# Mutating a minibinder against a putative gamma-glutamylcyclotransferase

The starting design is an 80-residue minibinder that lays its first strand alongside a strand of the target, a putative gamma-glutamylcyclotransferase from Gigasporaceae (possibly a single domain). Nothing here is measured: all structures and effects on binding are model predictions.

Target: MSTEFSCFFYGSLIFPEVMGRILSDYGKEKITVHINSGAPAVLKGYKRRQVRGAWYPAIIKSNENDEAKGIFLKGLSYNDILKLDDYEGDQYKREDVKVFVGDSLDPIPAQTYVWIESANMLEDKDWDPTEFKKKFDKNMINLANPDE

Starting binder: NDNIIEIIFSFKAKKGYGEKVAKKLKKRLPDYPVETMPSPGSYAYIRIDLPKEDENKIEEIVEIVKEAVKEVKEEAKAQQ

Structure prediction before any mutation:
Amino acid sequence: MSTEFSCFFYGSLIFPEVMGRILSDYGKEKITVHINSGAPAVLKGYKRRQVRGAWYPAIIKSNENDEAKGIFLKGLSYNDILKLDDYEGDQYKREDVKVFVGDSLDPIPAQTYVWIESANMLEDKDWDPTEFKKKFDKNMINLANPDE
Amino acid sequence: NDNIIEIIFSFKAKKGYGEKVAKKLKKRLPDYPVETMPSPGSYAYIRIDLPKEDENKIEEIVEIVKEAVKEVKEEAKAQQ
Repeated sequence: MSTEFSCFFYGSLIFPEVMGRILSDYGKEKITVHINSGAPAVLKGYKRRQVRGAWYPAIIKSNENDEAKGIFLKGLSYNDILKLDDYEGDQYKREDVKVFVGDSLDPIPAQTYVWIESANMLEDKDWDPTEFKKKFDKNMINLANPDE
Repeated sequence: NDNIIEIIFSFKAKKGYGEKVAKKLKKRLPDYPVETMPSPGSYAYIRIDLPKEDENKIEEIVEIVKEAVKEVKEEAKAQQ
């Protein structure tokens, strides 16, 4: 029986060029099409914060009035999940949550990456996806893996 | 800063490889600040700051970084 995962992404992985690099050893076109089928979503009860000195954010559980905006992506394979776990590393833990997708009033199950390091590493401000995208496009040089 | 180009090199790396690459780069590019940055778990980020007048050297610097990354990975294999 095949296993299919649904995830909520709120950070750098909301950008197709980032997700594509992580999930595709090959076939960037196929991964790009899959990512573009994701839907806007909201995770209530969490807040997103800038990680000090990093280009990426974190979410932590918060009060019911807080929320994090992101995308809902379904149809991820177990192998995709292994790559995402490897990318996120040991500062995050993959947790079960429920998210509101599009205009739906009924939340649905998803998994997301929740910060498990010290809260002292988080700034008291949200992460800015527009500033990340500008820096990623302007200032980052992505090197190919020479073992591939 | 208008007079400085901040370049971030991103490459897939195991824990600790970024620091080893940065050490090699500080020796080979002594005129430019080289620092590791926080990065996703399976990647390393290295920042190199260039004066704007050196923008035409970026391609040469890219090759130096690629060589350093390759050397660190090859050295790690030799120690297994």

Binder I8 and S10 make backbone hydrogen bonds along target N139 to L143, while binder I7, F9, F11, V62 and K66 gather around target I141 and L143. The binder loop from M37 to S42 covers a second patch, including target W55, Y56 and Y87. Each variant is compared with the parent sequence, meaning the best design so far.

## P38R+V65S

Binder P38 rests against target G53, A54 and Y56, and V65, in the second helix, grazes target L143. The pair is predicted to be strongly deleterious. R38 gains a hydrogen bond to the target R52 backbone but leaves Y56, and binder S10 loses its hydrogen bonds to target R21. Either a looser loop or a more polar helix could be responsible.

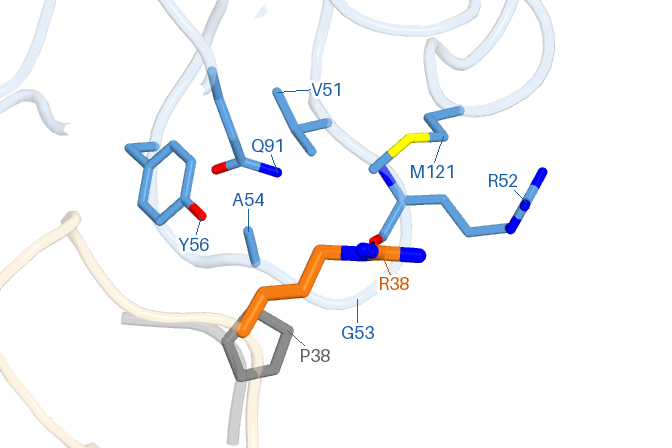
P38R near target R52, G53, A54 and Y56, with the old side chain gray, the new one orange and target residues blue. Each close-up shows one of several predicted models, with close polar atoms joined by dashes; the text counts only contacts that most of the models share.

## F11Q+I58A

F11, on the binder's pairing strand, contacts target L143, and helix residue I58 brushes target I141. This variant comes out far behind in the prediction, with no reliable placement on the target. Both mutations remove hydrophobic bulk that may support the strand.

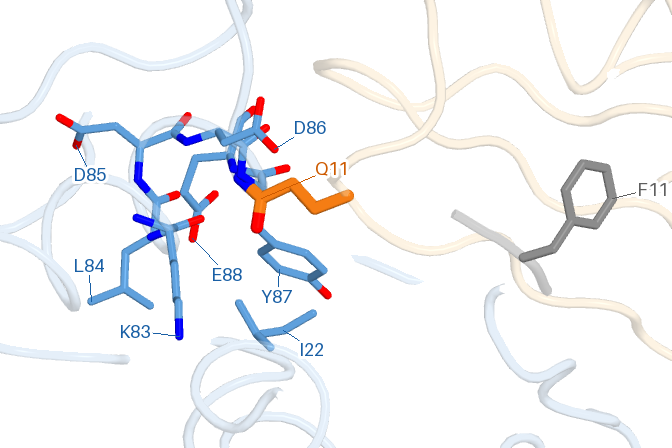
F11Q overlaid on the parent's pose, with target I22, D86 and Y87.

## S10I+Y43G

Binder S10 hydrogen-bonds to target R21, and Y43, in the third strand, meets target R21, I22 and Y87. Together the mutations are expected to reduce affinity sharply, and the binding geometry becomes uncertain. Isoleucine lacks a hydroxyl and glycine has no side chain, so both plausibly weaken the region around target R21.

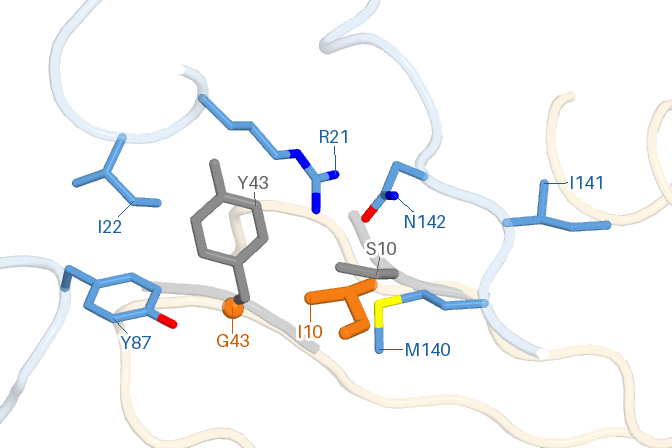
S10I+Y43G overlaid on the parent's pose, with target R21, I22, Y87 and N142.

## V65I

Binder V65 makes only glancing contact with target L143. Adding one methylene is predicted to be highly damaging, leaving no dependable docked structure. That faint contact doesn't explain so large an effect; the binder's own packing may be sensitive here.

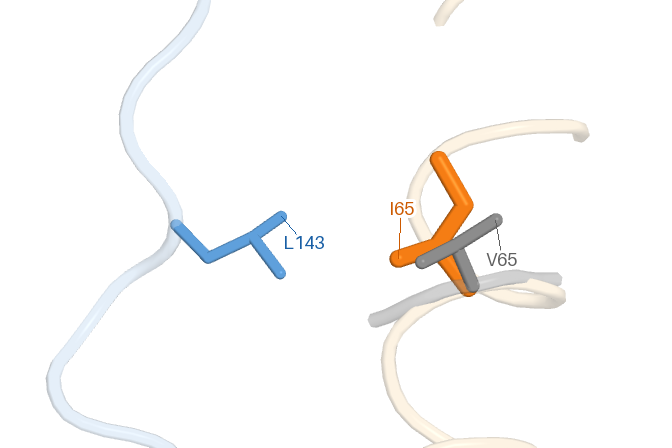
V65I beside target L143.

## F11Y+V62F

Binder F11 and V62 lie against target L143 and I141, respectively. The prediction puts this variant far behind, without settling on an orientation. A new hydroxyl or a bulky ring could disturb the hydrophobic cluster beside the paired strands.

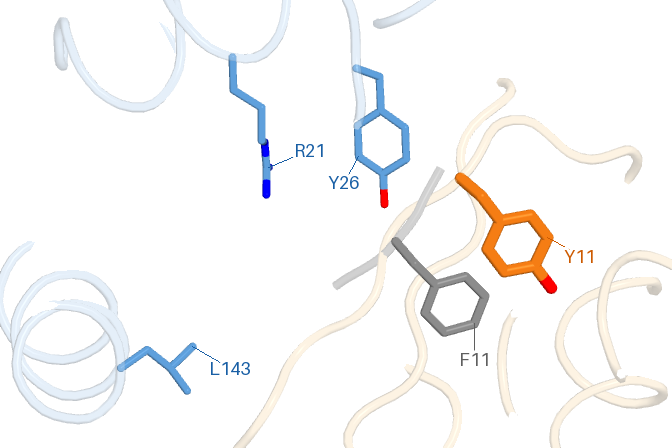
F11Y with target R21, Y26 and L143.

## I8F+V65F

The side chain of binder I8 touches target W55 and M140, while V65 skims target L143. The double mutation is predicted to be severely deleterious, and no convincing complex emerges. Crowding is plausible at either position.

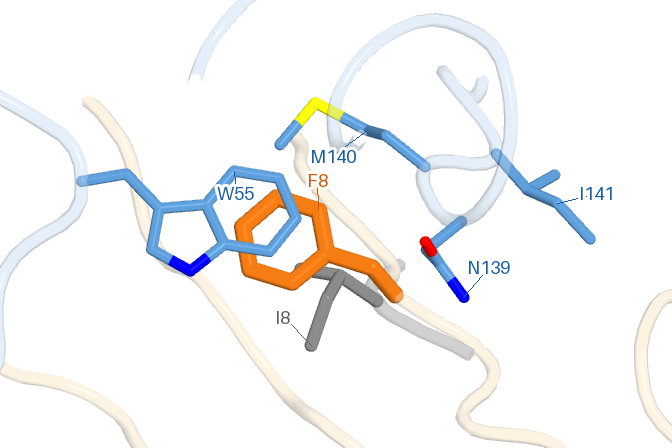
I8F overlaid on the parent's pose, with target W55, N139, M140 and I141.

## P40I

Binder P40 nestles against the rings of target Y56 and Y87. Isoleucine is expected to reduce affinity greatly, and the binder's position becomes unclear. Since both residues are hydrophobic, proline's compact ring and backbone constraint probably matter.

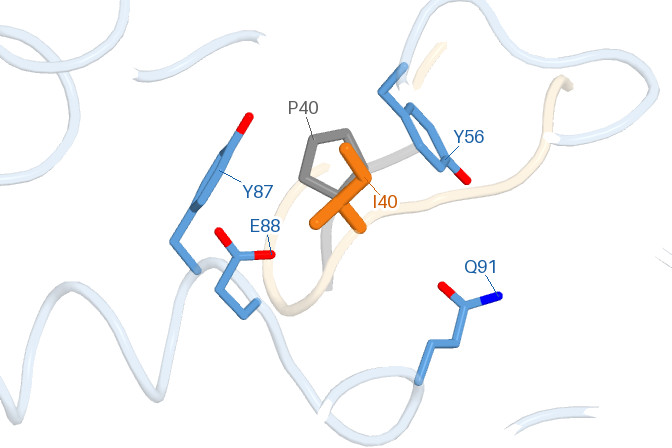
P40I near target Y56 and Y87.

## I7V+I8K

Binder I7 contacts target I141, and I8 meets target W55 and M140. This combination is predicted to be very damaging and yields no trustworthy arrangement. A charge against that nonpolar patch is a likely cost, though trimming I7 may contribute.

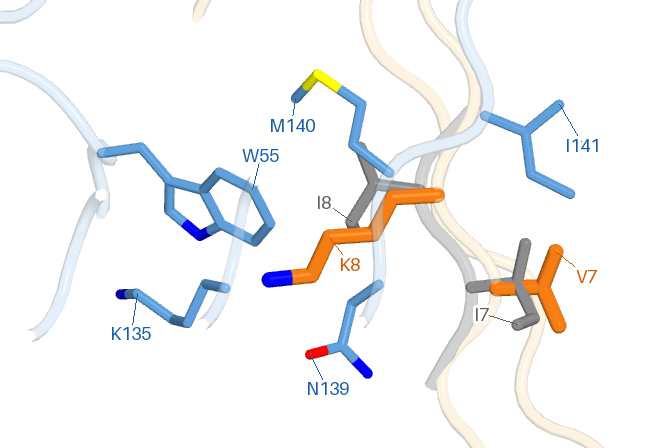
I7V+I8K overlaid on the parent's pose, with target W55, M140 and I141.

## S39V+G41R

In the binder loop, S39 lightly touches target Y56, and G41 shares a backbone hydrogen bond with target Y87. The variant falls far behind in the prediction, with its docking unresolved. Branched valine or long arginine may fit this turn poorly.

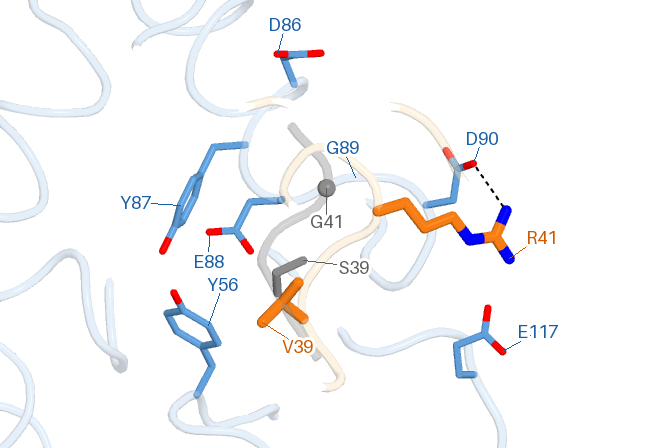
S39V+G41R near target Y56, Y87, G89 and D90.

## K12L+Y43H

Binder K12 just reaches target D86 and N145, while Y43 sits against target R21, I22 and Y87. A steep reduction in affinity is expected, and the model cannot place the binder reliably. Losing a positive charge near an aspartate could hurt, as could a more polar ring at 43.

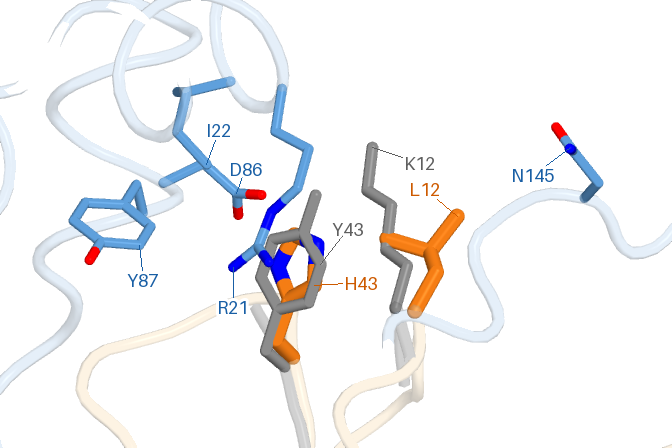
K12L+Y43H with target R21, I22, D86, Y87 and N145.

## I8M+P38L

Binder I8 touches target W55 and M140, and P38 covers target G53, A54 and Y56. The pair is predicted to be strongly deleterious, with no well-defined binding mode. Both replacements remain hydrophobic, suggesting that shape or rigidity matters at one or both sites.

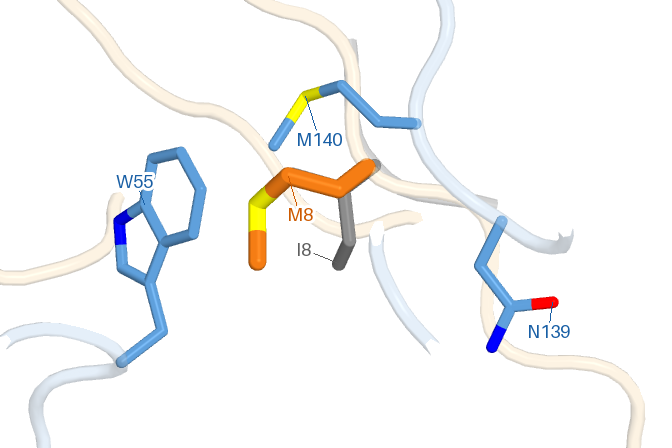
I8M near target W55, N139 and M140.

## I8V+G41N

Binder I8 contacts target W55 and M140, whereas G41 offers only its backbone to target Y87. This variant is predicted to be beneficial and becomes the parent sequence.

V8 keeps the strand pairing and the W55 contact but lets go of M140. N41 retains the bond to target Y87, touches G89 and hydrogen-bonds to the D86 backbone, which binder S42 stops doing. Valine suits strands, and asparagine can adopt glycine-like turn conformations, so either may supply the gain.

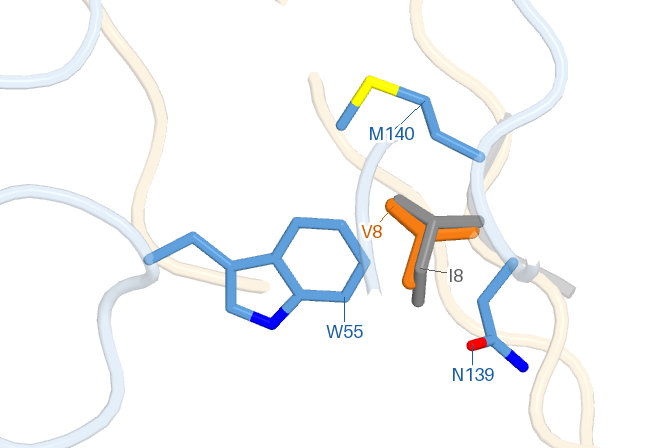
I8V near target W55, N139 and M140.

## N41D

Binder N41 engages target D86, Y87 and G89. Aspartate is predicted to be highly damaging. The binder shifts, those contacts disappear, and D41 ends up near the negatively charged target D90. Repulsion and the loss of the amide's hydrogen-bond donor are the likely causes.

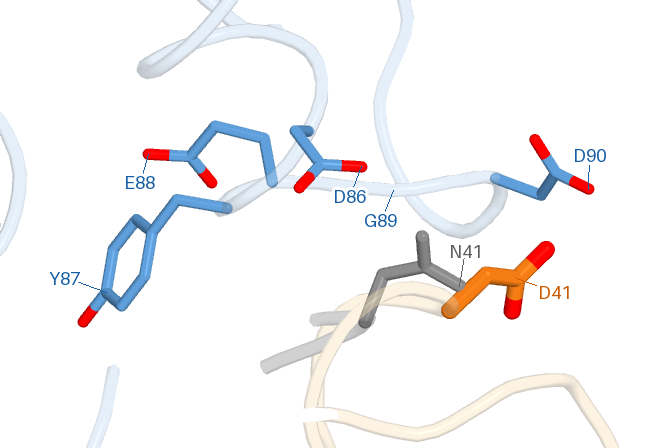
N41D beside target D86, Y87, E88, G89 and D90.

## Y43M

Binder Y43 lies against target R21, I22 and Y87. Methionine is expected to enhance affinity and joins V8 and N41 in the parent sequence.

M43 keeps target Y87 and trades R21 and I22 for Y26, while binder K12 gains a salt bridge to target D25. A flexible nonpolar chain may fit between the tyrosines better than a ring does. Glycine and histidine would not offer that fit, although both were tried only alongside other mutations.

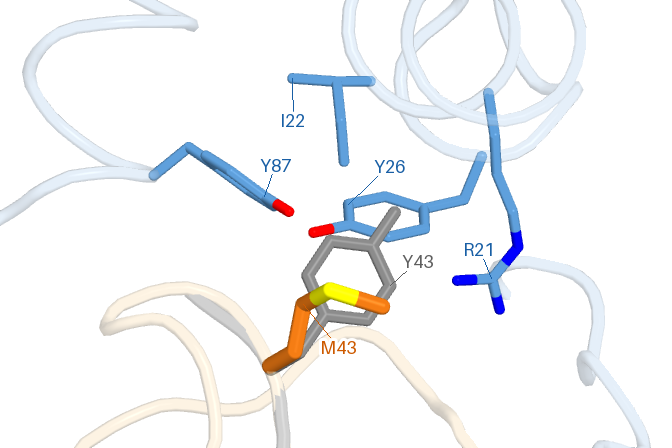
Y43M with target R21, I22, Y26 and Y87.

## S10Y

In the current parent, binder S10 hydrogen-bonds to target R21 and N142, touches M140, and pairs through its backbone with I141 and L143. Tyrosine comes out far behind in the prediction, giving no credible complex. As with isoleucine, the side chain may be too large for this polar spot.

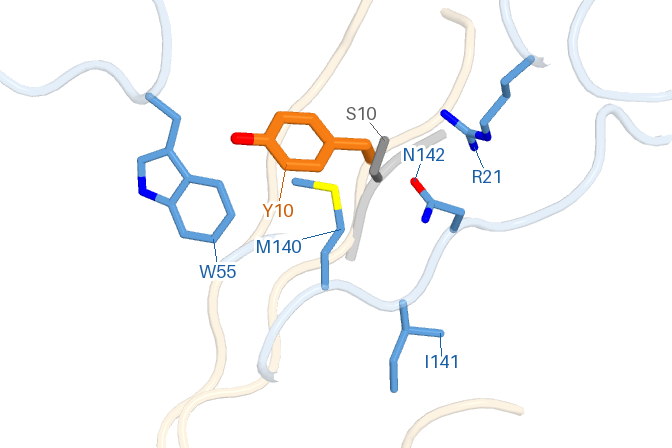
S10Y overlaid on the parent's pose, with target R21, M140, I141 and N142.

## F9M

Binder F9 spans target I141 and L143. Methionine is predicted to be severely deleterious, and the interface is no longer clearly defined. The broad, rigid ring probably fills this hydrophobic cluster in a way a flexible chain cannot.

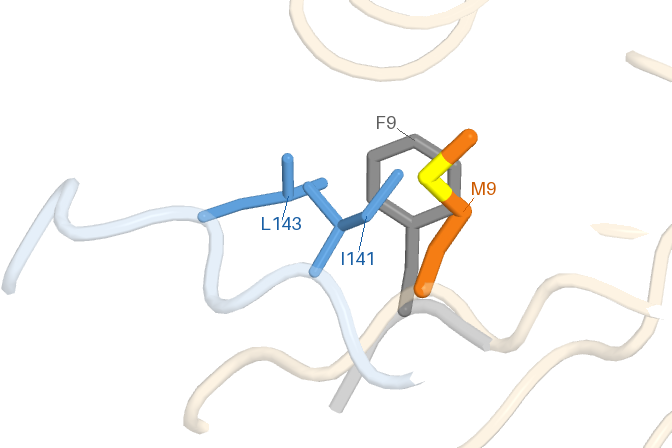
F9M beside target I141 and L143.

## The resulting design

The best design carries I8V+G41N+Y43M. It comes out far ahead of the start in the prediction, with a confidently modelled interface.

Final binder: NDNIIEIVFSFKAKKGYGEKVAKKLKKRLPDYPVETMPSPNSMAYIRIDLPKEDENKIEEIVEIVKEAVKEVKEEAKAQQ

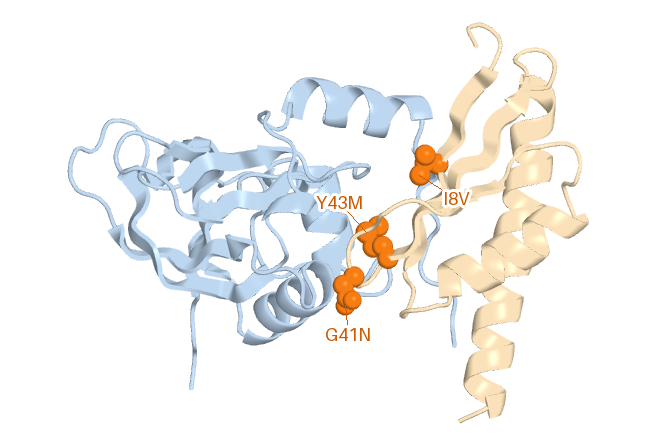
The final complex, with the target pale blue, the binder pale orange and the mutated side chains as orange spheres.

## What this target wants

The predictions favor a binder strand paired with target N139 to L143. Along it, they favor a compact branched residue at binder 8 against target W55, a small hydroxyl at 10 for target R21 and N142, and phenylalanine at 9 over target I141 and L143. Binder I7, F11 and V62 complete that hydrophobic cluster, and K12 supplies a charge for target D25.

At the second patch, the preferred binder has proline at 40 against target Y56 and Y87, a neutral amide at 41 for the target D86 backbone, and methionine at 43 between target Y26 and Y87.

The predictions argue against bulk at binder 10, a flexible chain at 9, replacing P40, negative charge at 41 and even slight enlargement of V65. The case for keeping binder I7, F11, K12, P38 and V62, and for avoiding large or charged residues at 8, is less certain because it rests on paired mutations.